# Nanobody designs against the FeS assembly SUF system protein of Limosilactobacillus pontis

A tyrosine on a short strand marks this site on the FeS assembly SUF system protein of Limosilactobacillus pontis. Around it lie loops and helices, including a basic stretch near the C-terminus.

Target sequence: MNEVRQDGQIVDQIIKALQGVVDPELGIDLVNLGLIYGIDMTIDGTVTVTMTLTTMGCPITDVLRQMIETAIRKVNGVCRVRVDVVWEPAWTPARMSRLAKITLGYHG

Starting nanobody: QVQLQESGGGTVQPGGSLKLSCSAAPESFSRLQTVGWFRQAPGQEREFVAGIVLSDGSTYYADSVKGRFTISRDNAMNAVYLQMNSVKAEDTAVYYCAASPLPPREWREKNFYYWGQGTQVTVSS

Predicted complex (target, then binder):
């Protein structure tokens, strides 16, 4: 048996689900904000979302975890969701998608 | 859901130049964070060639193409380009544009989510 391979169709559905998860303070979804650093899925249906936050000690971290878990568990084939918060590389406003920058009126 | 359009492939002599293009519809392109070029020669695994982070323009290259290839972006045309200079026989491959709405962790195939159909580059001596 070779290395575990991710199903690209399932990851696309996970990305679409995360695009529906809106940061309640910024009003922009987590993907367009550039907060999602990676998505990994194992054969047993465990999805790990690697992400960061705009500030350490964010008071809404548990709310975001729940929103992410709820959204991703709706995707067919997902059995368990893990959220791994990392601080490297640090988030900056430059990490936002062009769409998010236009939406927020950010020039920079 | 994001469709990438590749163009610019063809036959080129060793030491010559070729420019590949990768574009998407404006609304699709505006959601992308990373774009990369991968290539696959017959009987080989697909390998990373060059990548660009759309937010800040940072570029990355495989060692085999450093100094010869240049990746660039054109936000007005919603496109990314690969300028191939000083091409060698070993550059012969199908070249794929790949993109992701996520920042790159590693420049590996599995971290790119949207793929073009590929364009053939042939370096003939």
């Amino acid at each position: 048996m070779n290395e575990v391979r991710q199903d690209g169709q399932i990851v696309d559905q996970i990305i679409k689900a995360l695009q529906g998860v809106v940061d309640p303070e910024l009003g922009i979804d987590l993907v367009n904000l550039g907060l999602i650093y990676g998505i990994d899925m194992t054969i047993d249906g465990t999805v790990t979302v690697t992400m960061t936050l705009t500030t350490m000690g964010c008071p809404i971290t548990d709310v975001l975890r729940q929103m992410i878990e709820t959204a991703i568990r709706k995707v067919n084939g997902v059995c368990r969701v893990r959220v791994d918060v990392v601080w490297e590389p640090a988030w900056t406003p430059a990490r936002m998608s062009r769409l998010a920058k236009i939406t927020l009126g950010y020039h920079g | 859901q994001v469709q990438l359009q590749e163009s610019g492939g063809g036959t080129v002599q060793p030491g010559g130049s070729l420019k590949l293009s990768c574009s998407a519809a404006p609304e699709s392109f505006s959601r992308l964070q990373t774009v990369g070029w991968f290539r696959q020669a017959p009987g080989q695994e697909r390998e990373f060639v060059a990548g660009i982070v759309l937010s800040d323009g940072s570029t990355y290259y495989a060692d085999s193409v450093k100094g010869r290839f240049t990746i660039s972006r054109d936000n007005a045309m919603n496109a990314v380009y690969l300028q191939m200079n000083s091409v060698k026989a070993e550059d012969t491959a199908v070249y794929y544009c790949a993109a992701s709405p996520l920042p790159p962790r590693e420049w590996r195939e599995k971290n790119f989510y949207y793929w073009g159909q590929g364009t053939q580059v042939t370096v003939s001596s």

All structures and outcomes here were computed, and none was confirmed by experiment. Each design was made from, and compared with, the baseline, meaning the best design up to that point. Residues are numbered sequentially along each chain, without an antibody numbering scheme, and every change is to the binder.

## P103N

In the binder's CDR3, P103 rested against the target's Y37. With asparagine there, the design was about as likely to bind, by the model, and the baseline stood. N103 kept the tyrosine contact and hydrogen-bonded to the backbones of target G34 and I36, one bond running backbone to backbone. Burying a polar side chain costs desolvation, which may have offset these gains.

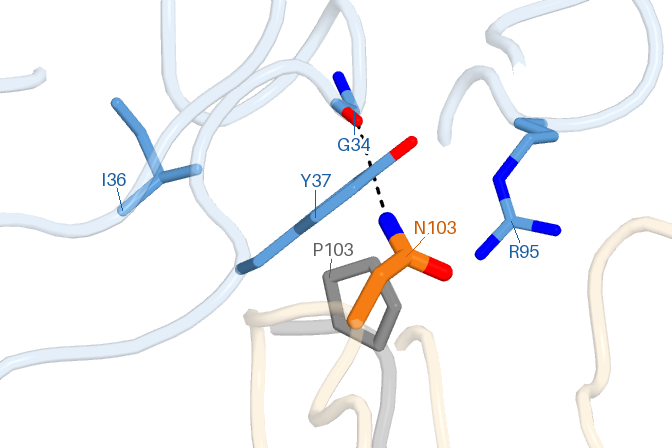
P103N near target G34, I36, Y37 and R95, with the old side chain gray, the new one orange and target residues blue. These views use one predicted model apiece and draw its polar contacts as dashes; some don't hold up in repeat predictions, and the text doesn't count them.

## S55D

S55 in CDR2 hydrogen-bonded to the backbone of target A94. Aspartate performed on a par with it in silico and was not kept. The pose shifted: the backbone of D55 bonded to target R98, while binder S30 lost its hold on target R98 and L99. One set of contacts seems to have been traded for another.

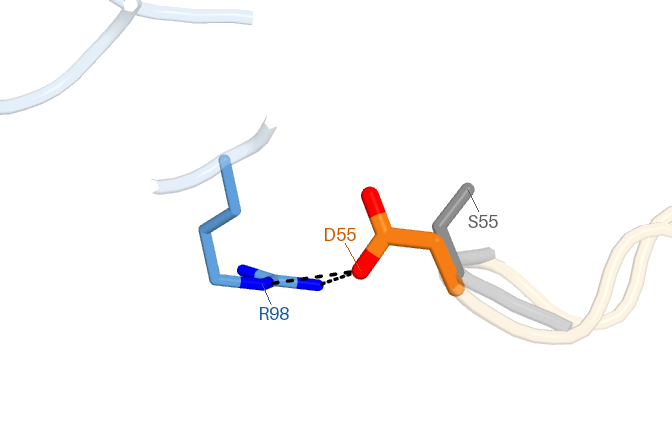
S55D beside target R98, with the old binder laid onto the new pose.

## L102H/R105K/Y113L

These changes all fell in CDR3. L102 lay against target I36, G38 and I39, R105 formed a salt bridge with target D40, and Y113 covered target V11 and I15. The design was far less likely to bind, by the model, and was dropped. No reliable complex emerged. A polar histidine in a hydrophobic patch is a plausible cause, but the other changes could also have been responsible.

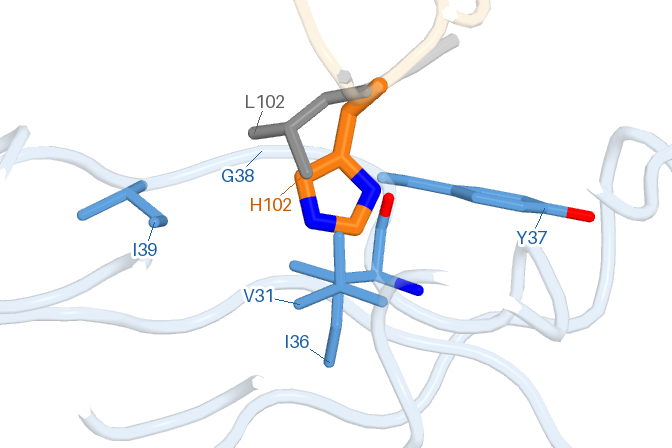
L102H near target V31 and I36 to I39, with the variant laid onto the earlier design's pose.

## S30I

S30 in CDR1 made backbone-to-backbone hydrogen bonds with target R98 and L99 and touched the leucine's surface. Isoleucine outperformed it in silico and entered the baseline. I30 packed against both target residues, although its backbone bonds were no longer seen, and binder F29 engaged target R98. The larger hydrophobic side chain probably suited the leucine and the aliphatic stem of the arginine.

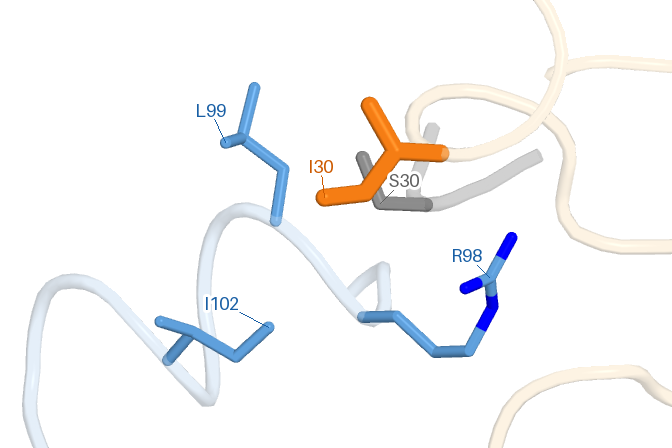
S30I with target R98, L99 and I102.

## L32G/L102Y/Y114N

L32 in CDR1 only grazed target R98. In CDR3, L102 sat on the target's I36, G38 and I39, while Y114 packed against and hydrogen-bonded to target D12. The design underperformed badly in silico, leaving the baseline unchanged. The model could not place it with confidence. Crowding by Y102, a looser CDR1 or a lost aspartate contact could each have contributed.

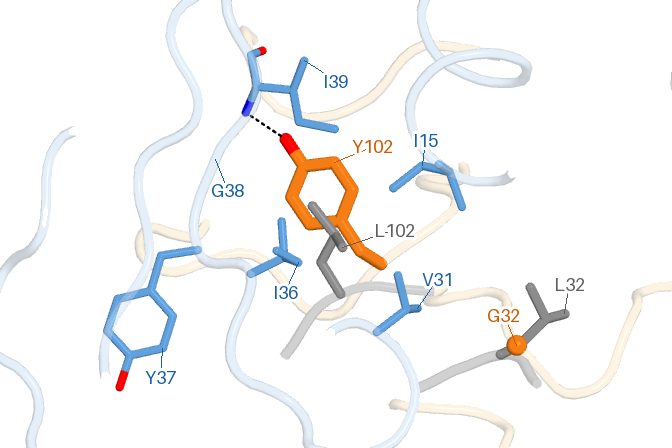
L102Y and L32G, shown with target I15, V31 and I36 to I39.

## V53D/S100T/R105I

Neither V53 in CDR2 nor S100 in CDR3 touched the target consistently. R105 lay along target Y37 and G38, bonding to the tyrosine's backbone and pairing with target D40. By the model, this design was more likely to bind, and all three changes were carried forward.

I105 settled against target Y37 and P89, while D53 and T100 made no stable contact and CDR1 lost some packing. A branched hydrocarbon may suit those rings better than a long charged side chain, though indirect effects of the other changes cannot be excluded.

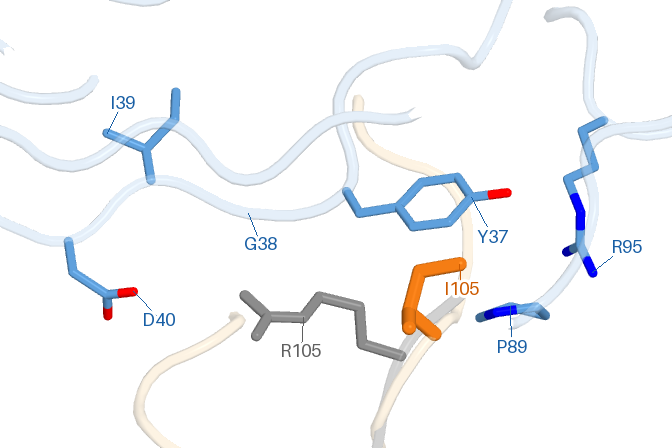
R105I with target Y37, G38, D40 and P89.

## Q33F/L102W/Y113W

Q33 in CDR1 hydrogen-bonded to the backbone of target R95. L102 contacted target I36 and G38, and Y113 touched target V11 while bonding to the backbone of target I39. This design fell far short of the baseline in silico and was discarded. It yielded no dependable pose. The larger rings may have overfilled the interface, but none was tested separately.

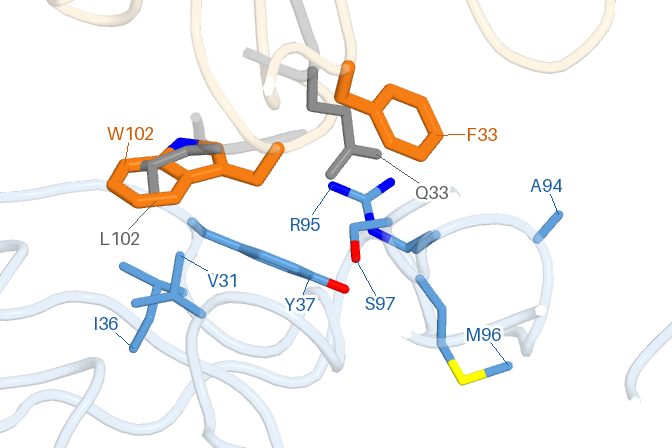
L102W and Q33F, shown with target V31, I36, Y37 and A94 to S97.

## Q33L

Leucine replaced the CDR1 glutamine that bonded to the backbone of target R95. The predicted likelihood of binding hardly moved, so the baseline kept Q33. L33 packed against target S97, and binder I30 formed backbone bonds with target R98 and L99. These gains may have just paid for the lost glutamine bond.

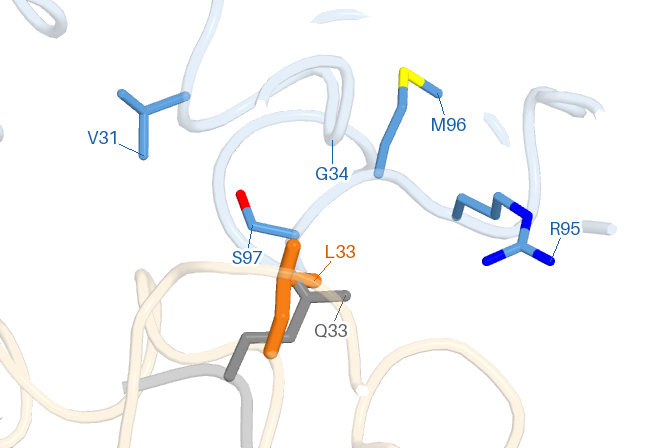
Q33L with target V31, G34 and R95 to S97.

## L54T

L54 in CDR2 made only glancing contact with target R98. Threonine matched the baseline in silico and was not adopted. T54 was equally peripheral, although binder framework residue N75 now touched target R98. This position probably contributed little with either side chain.

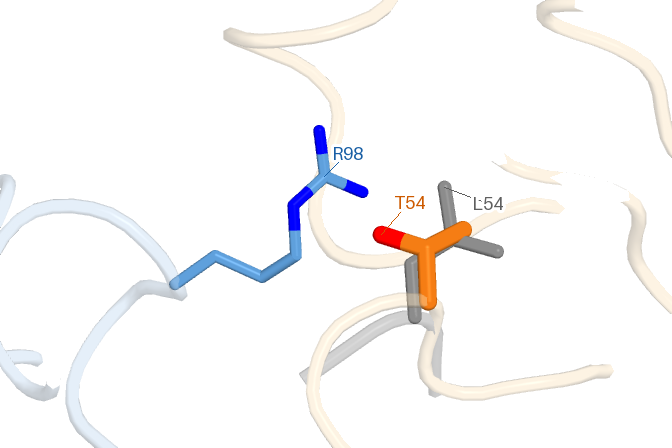
L54T near target R98.

## P104I

P104 in CDR3 had no persistent contact with the target. The isoleucine design was less likely to bind, by the model, so proline stayed. I104 made no steady contact either, leaving the result unexplained by the interface. Proline's restricted backbone may have helped hold the loop in shape.

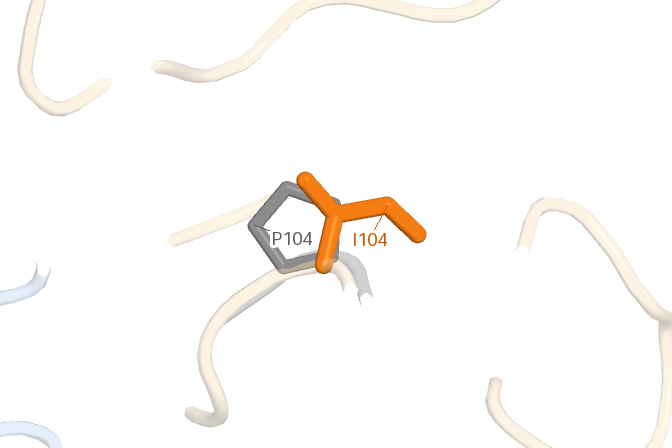
P104I, with no target residue close enough to be drawn.

## Q33L/P103A

Q33 in CDR1 still bonded to the backbone of target R95, and P103 in CDR3 now leaned on target G34. The pair outperformed the baseline in silico and replaced it.

L33 again met target S97, and binder I30 regained its backbone bonds. A103 packed against target Y37 and bonded backbone to backbone with target I36, plausibly using the amide hydrogen that proline lacks. Since Q33L alone had been neutral, alanine or the combination probably made the difference. N103 had formed a similar bond without benefit in the starting design, so that bond alone may not suffice.

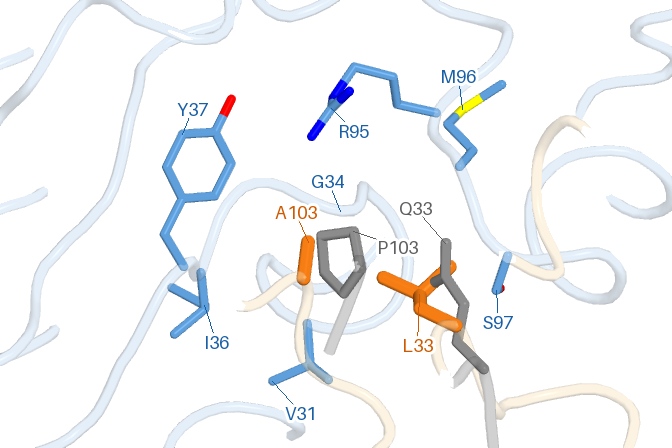
P103A and Q33L with target G34, I36, Y37, R95 and S97.

## I30A/K110L

I30 in CDR1 packed against target R98 and L99 and bonded to their backbones, while K110 in CDR3 formed a salt bridge with target D40. The model rated this design much less likely to bind, and it was set aside. A30 kept the backbone bonds but lost the packing, and L110 found no lasting partner. Either loss, or both, could explain the drop.

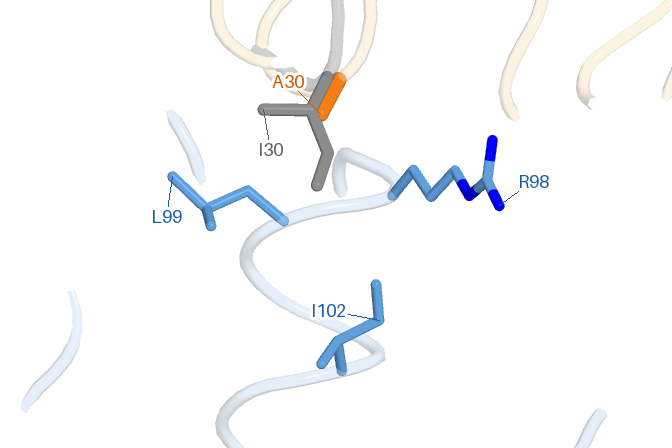
I30A with target R98, L99 and I102.

## L33N

L33 in CDR1 rested on target S97. Asparagine underperformed by a wide margin in silico, and leucine remained. N33 merely brushed target R95, M96 and S97, and binder I30 lost its backbone bonds and its packing on target R98. Asparagine may have been too polar to pack like leucine and too short to bond like glutamine.

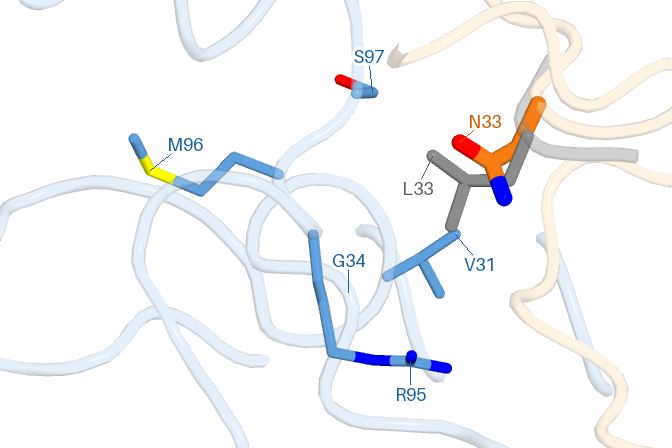
L33N with target V31, G34 and R95 to S97.

## R31L/K110L

R31 in CDR1 lay against target L99, and K110 in CDR3 paired with target D40. By the model, the design was far less likely to bind, so neither change was retained. L31 still touched target L99, but the salt bridge and binder I30's backbone bonds disappeared. Both designs carrying K110L had fared poorly, which suggests that the charge pair mattered, although each also altered CDR1.

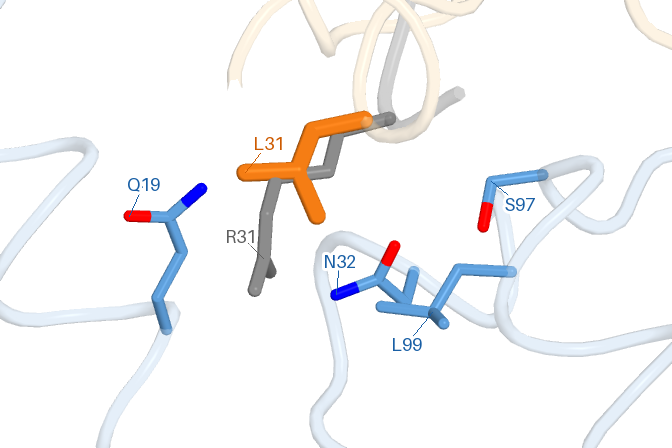
R31L with target Q19, N32, S97 and L99.

## S55W

S55 in CDR2 now touched target R95, and its backbone bonded to target K101. Tryptophan ran level with it in silico, and the baseline was unchanged. W55 preserved both interactions and added packing on target A94. With aspartate also tolerated earlier, this position appeared to depend little on its side chain.

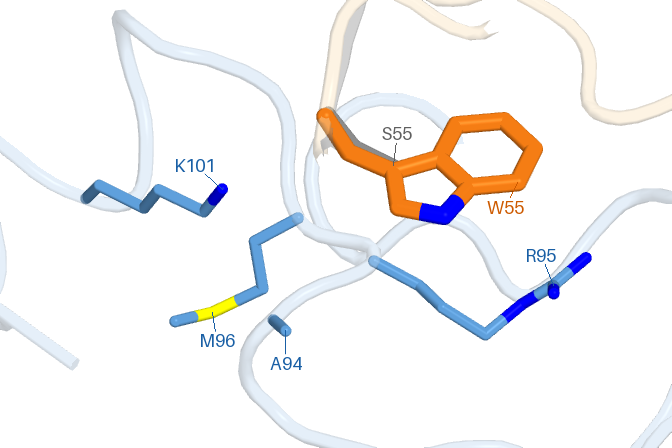
S55W with target A94, R95, M96 and K101.

## P101N

P101 in CDR3 packed against target I15 and V31. Asparagine underperformed in silico and was not taken forward. N101 only skimmed target I15, Q19 and V31. A polar amide was probably a poor substitute for the rigid, nonpolar ring on this hydrophobic surface.

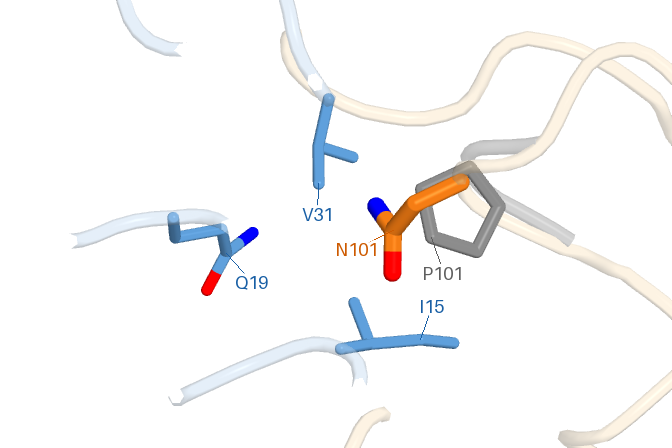
P101N with target I15, Q19 and V31.

## I105A

I105 in CDR3 lay against target Y37 and P89. With alanine, binding was less likely, by the model, and isoleucine was retained. A105 made no steady contact, presumably because a methyl group could not reach the rings. This supported a direct contribution from isoleucine's packing.

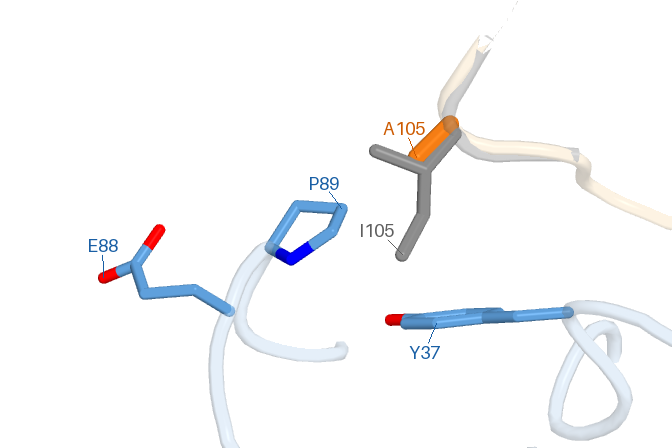
I105A with target Y37, E88 and P89.

## L33N/A103G/R108T

L33 in CDR1 touched target S97. In CDR3, A103 packed on target Y37 and bonded to the backbone of target I36, while R108 had no regular partner. The design underperformed heavily in silico, and the baseline held.

N33 again made only marginal contact, and binder I30 lost its backbone bonds. G103 exchanged alanine's contacts for a backbone bond to target R95, and T108 stayed uninvolved. L33N alone had caused a large drop, so the effects of the other changes remained unclear.

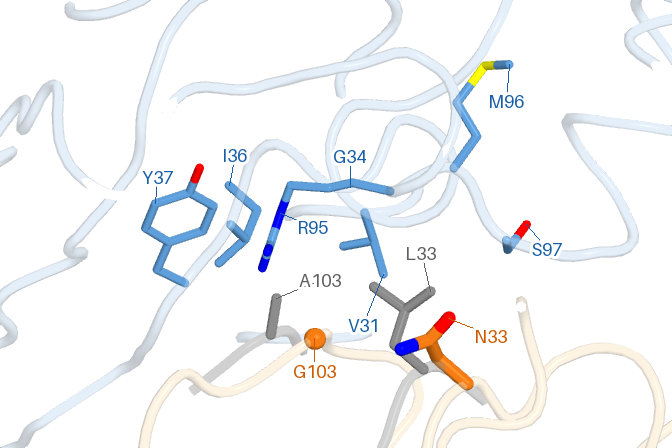
A103G and L33N with target G34, I36, Y37 and R95 to S97.

## The resulting design

The best design overall came from the Q33L/P103A step and carried S30I/Q33L/V53D/S100T/P103A/R105I. It far outperformed the starting nanobody in silico, with a confidently predicted interface.

Final sequence: QVQLQESGGGTVQPGGSLKLSCSAAPESFIRLLTVGWFRQAPGQEREFVAGIDLSDGSTYYADSVKGRFTISRDNAMNAVYLQMNSVKAEDTAVYYCAATPLAPIEWREKNFYYWGQGTQVTVSS

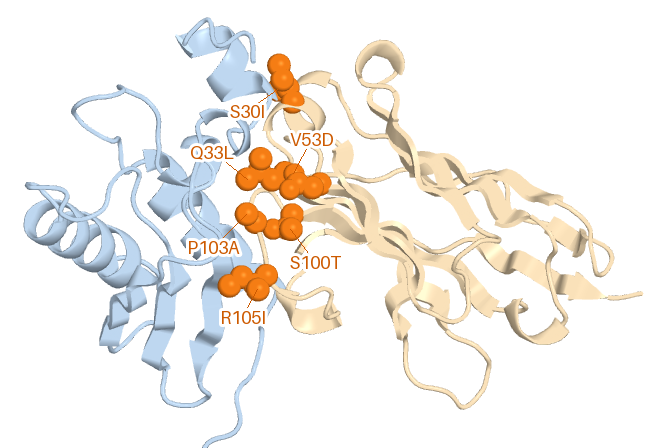
The whole final complex, with the target pale blue, the binder pale orange and side chains that differ from the start as orange spheres.

## What this target wants

The predictions favored compact nonpolar side chains in CDR3: P101 against target I15 and V31, L102 against target I15, I36 and I39, and I105 against target Y37 and P89. They also favored A103, whose backbone paired with target I36, at least alongside binder L33. In CDR1, they favored isoleucine at 30 against target R98 and L99, with leucine at 33 against target S97.

The best model also kept binder K110 paired with target D40, Y113 on target V11 and I15, Y114 bonded to target D12, and R31 on target L99. These residues and L102 were only changed in combinations, all of which fared badly, so keeping them is the cautious reading. Binder positions 54 and 55 tolerated the changes tried.

The predictions argued against asparagine at binder positions 33 and 101, alanine at 105 and isoleucine in place of P104. With less certainty, they also argued against aromatic rings at 102 and removing the positive charge at 110.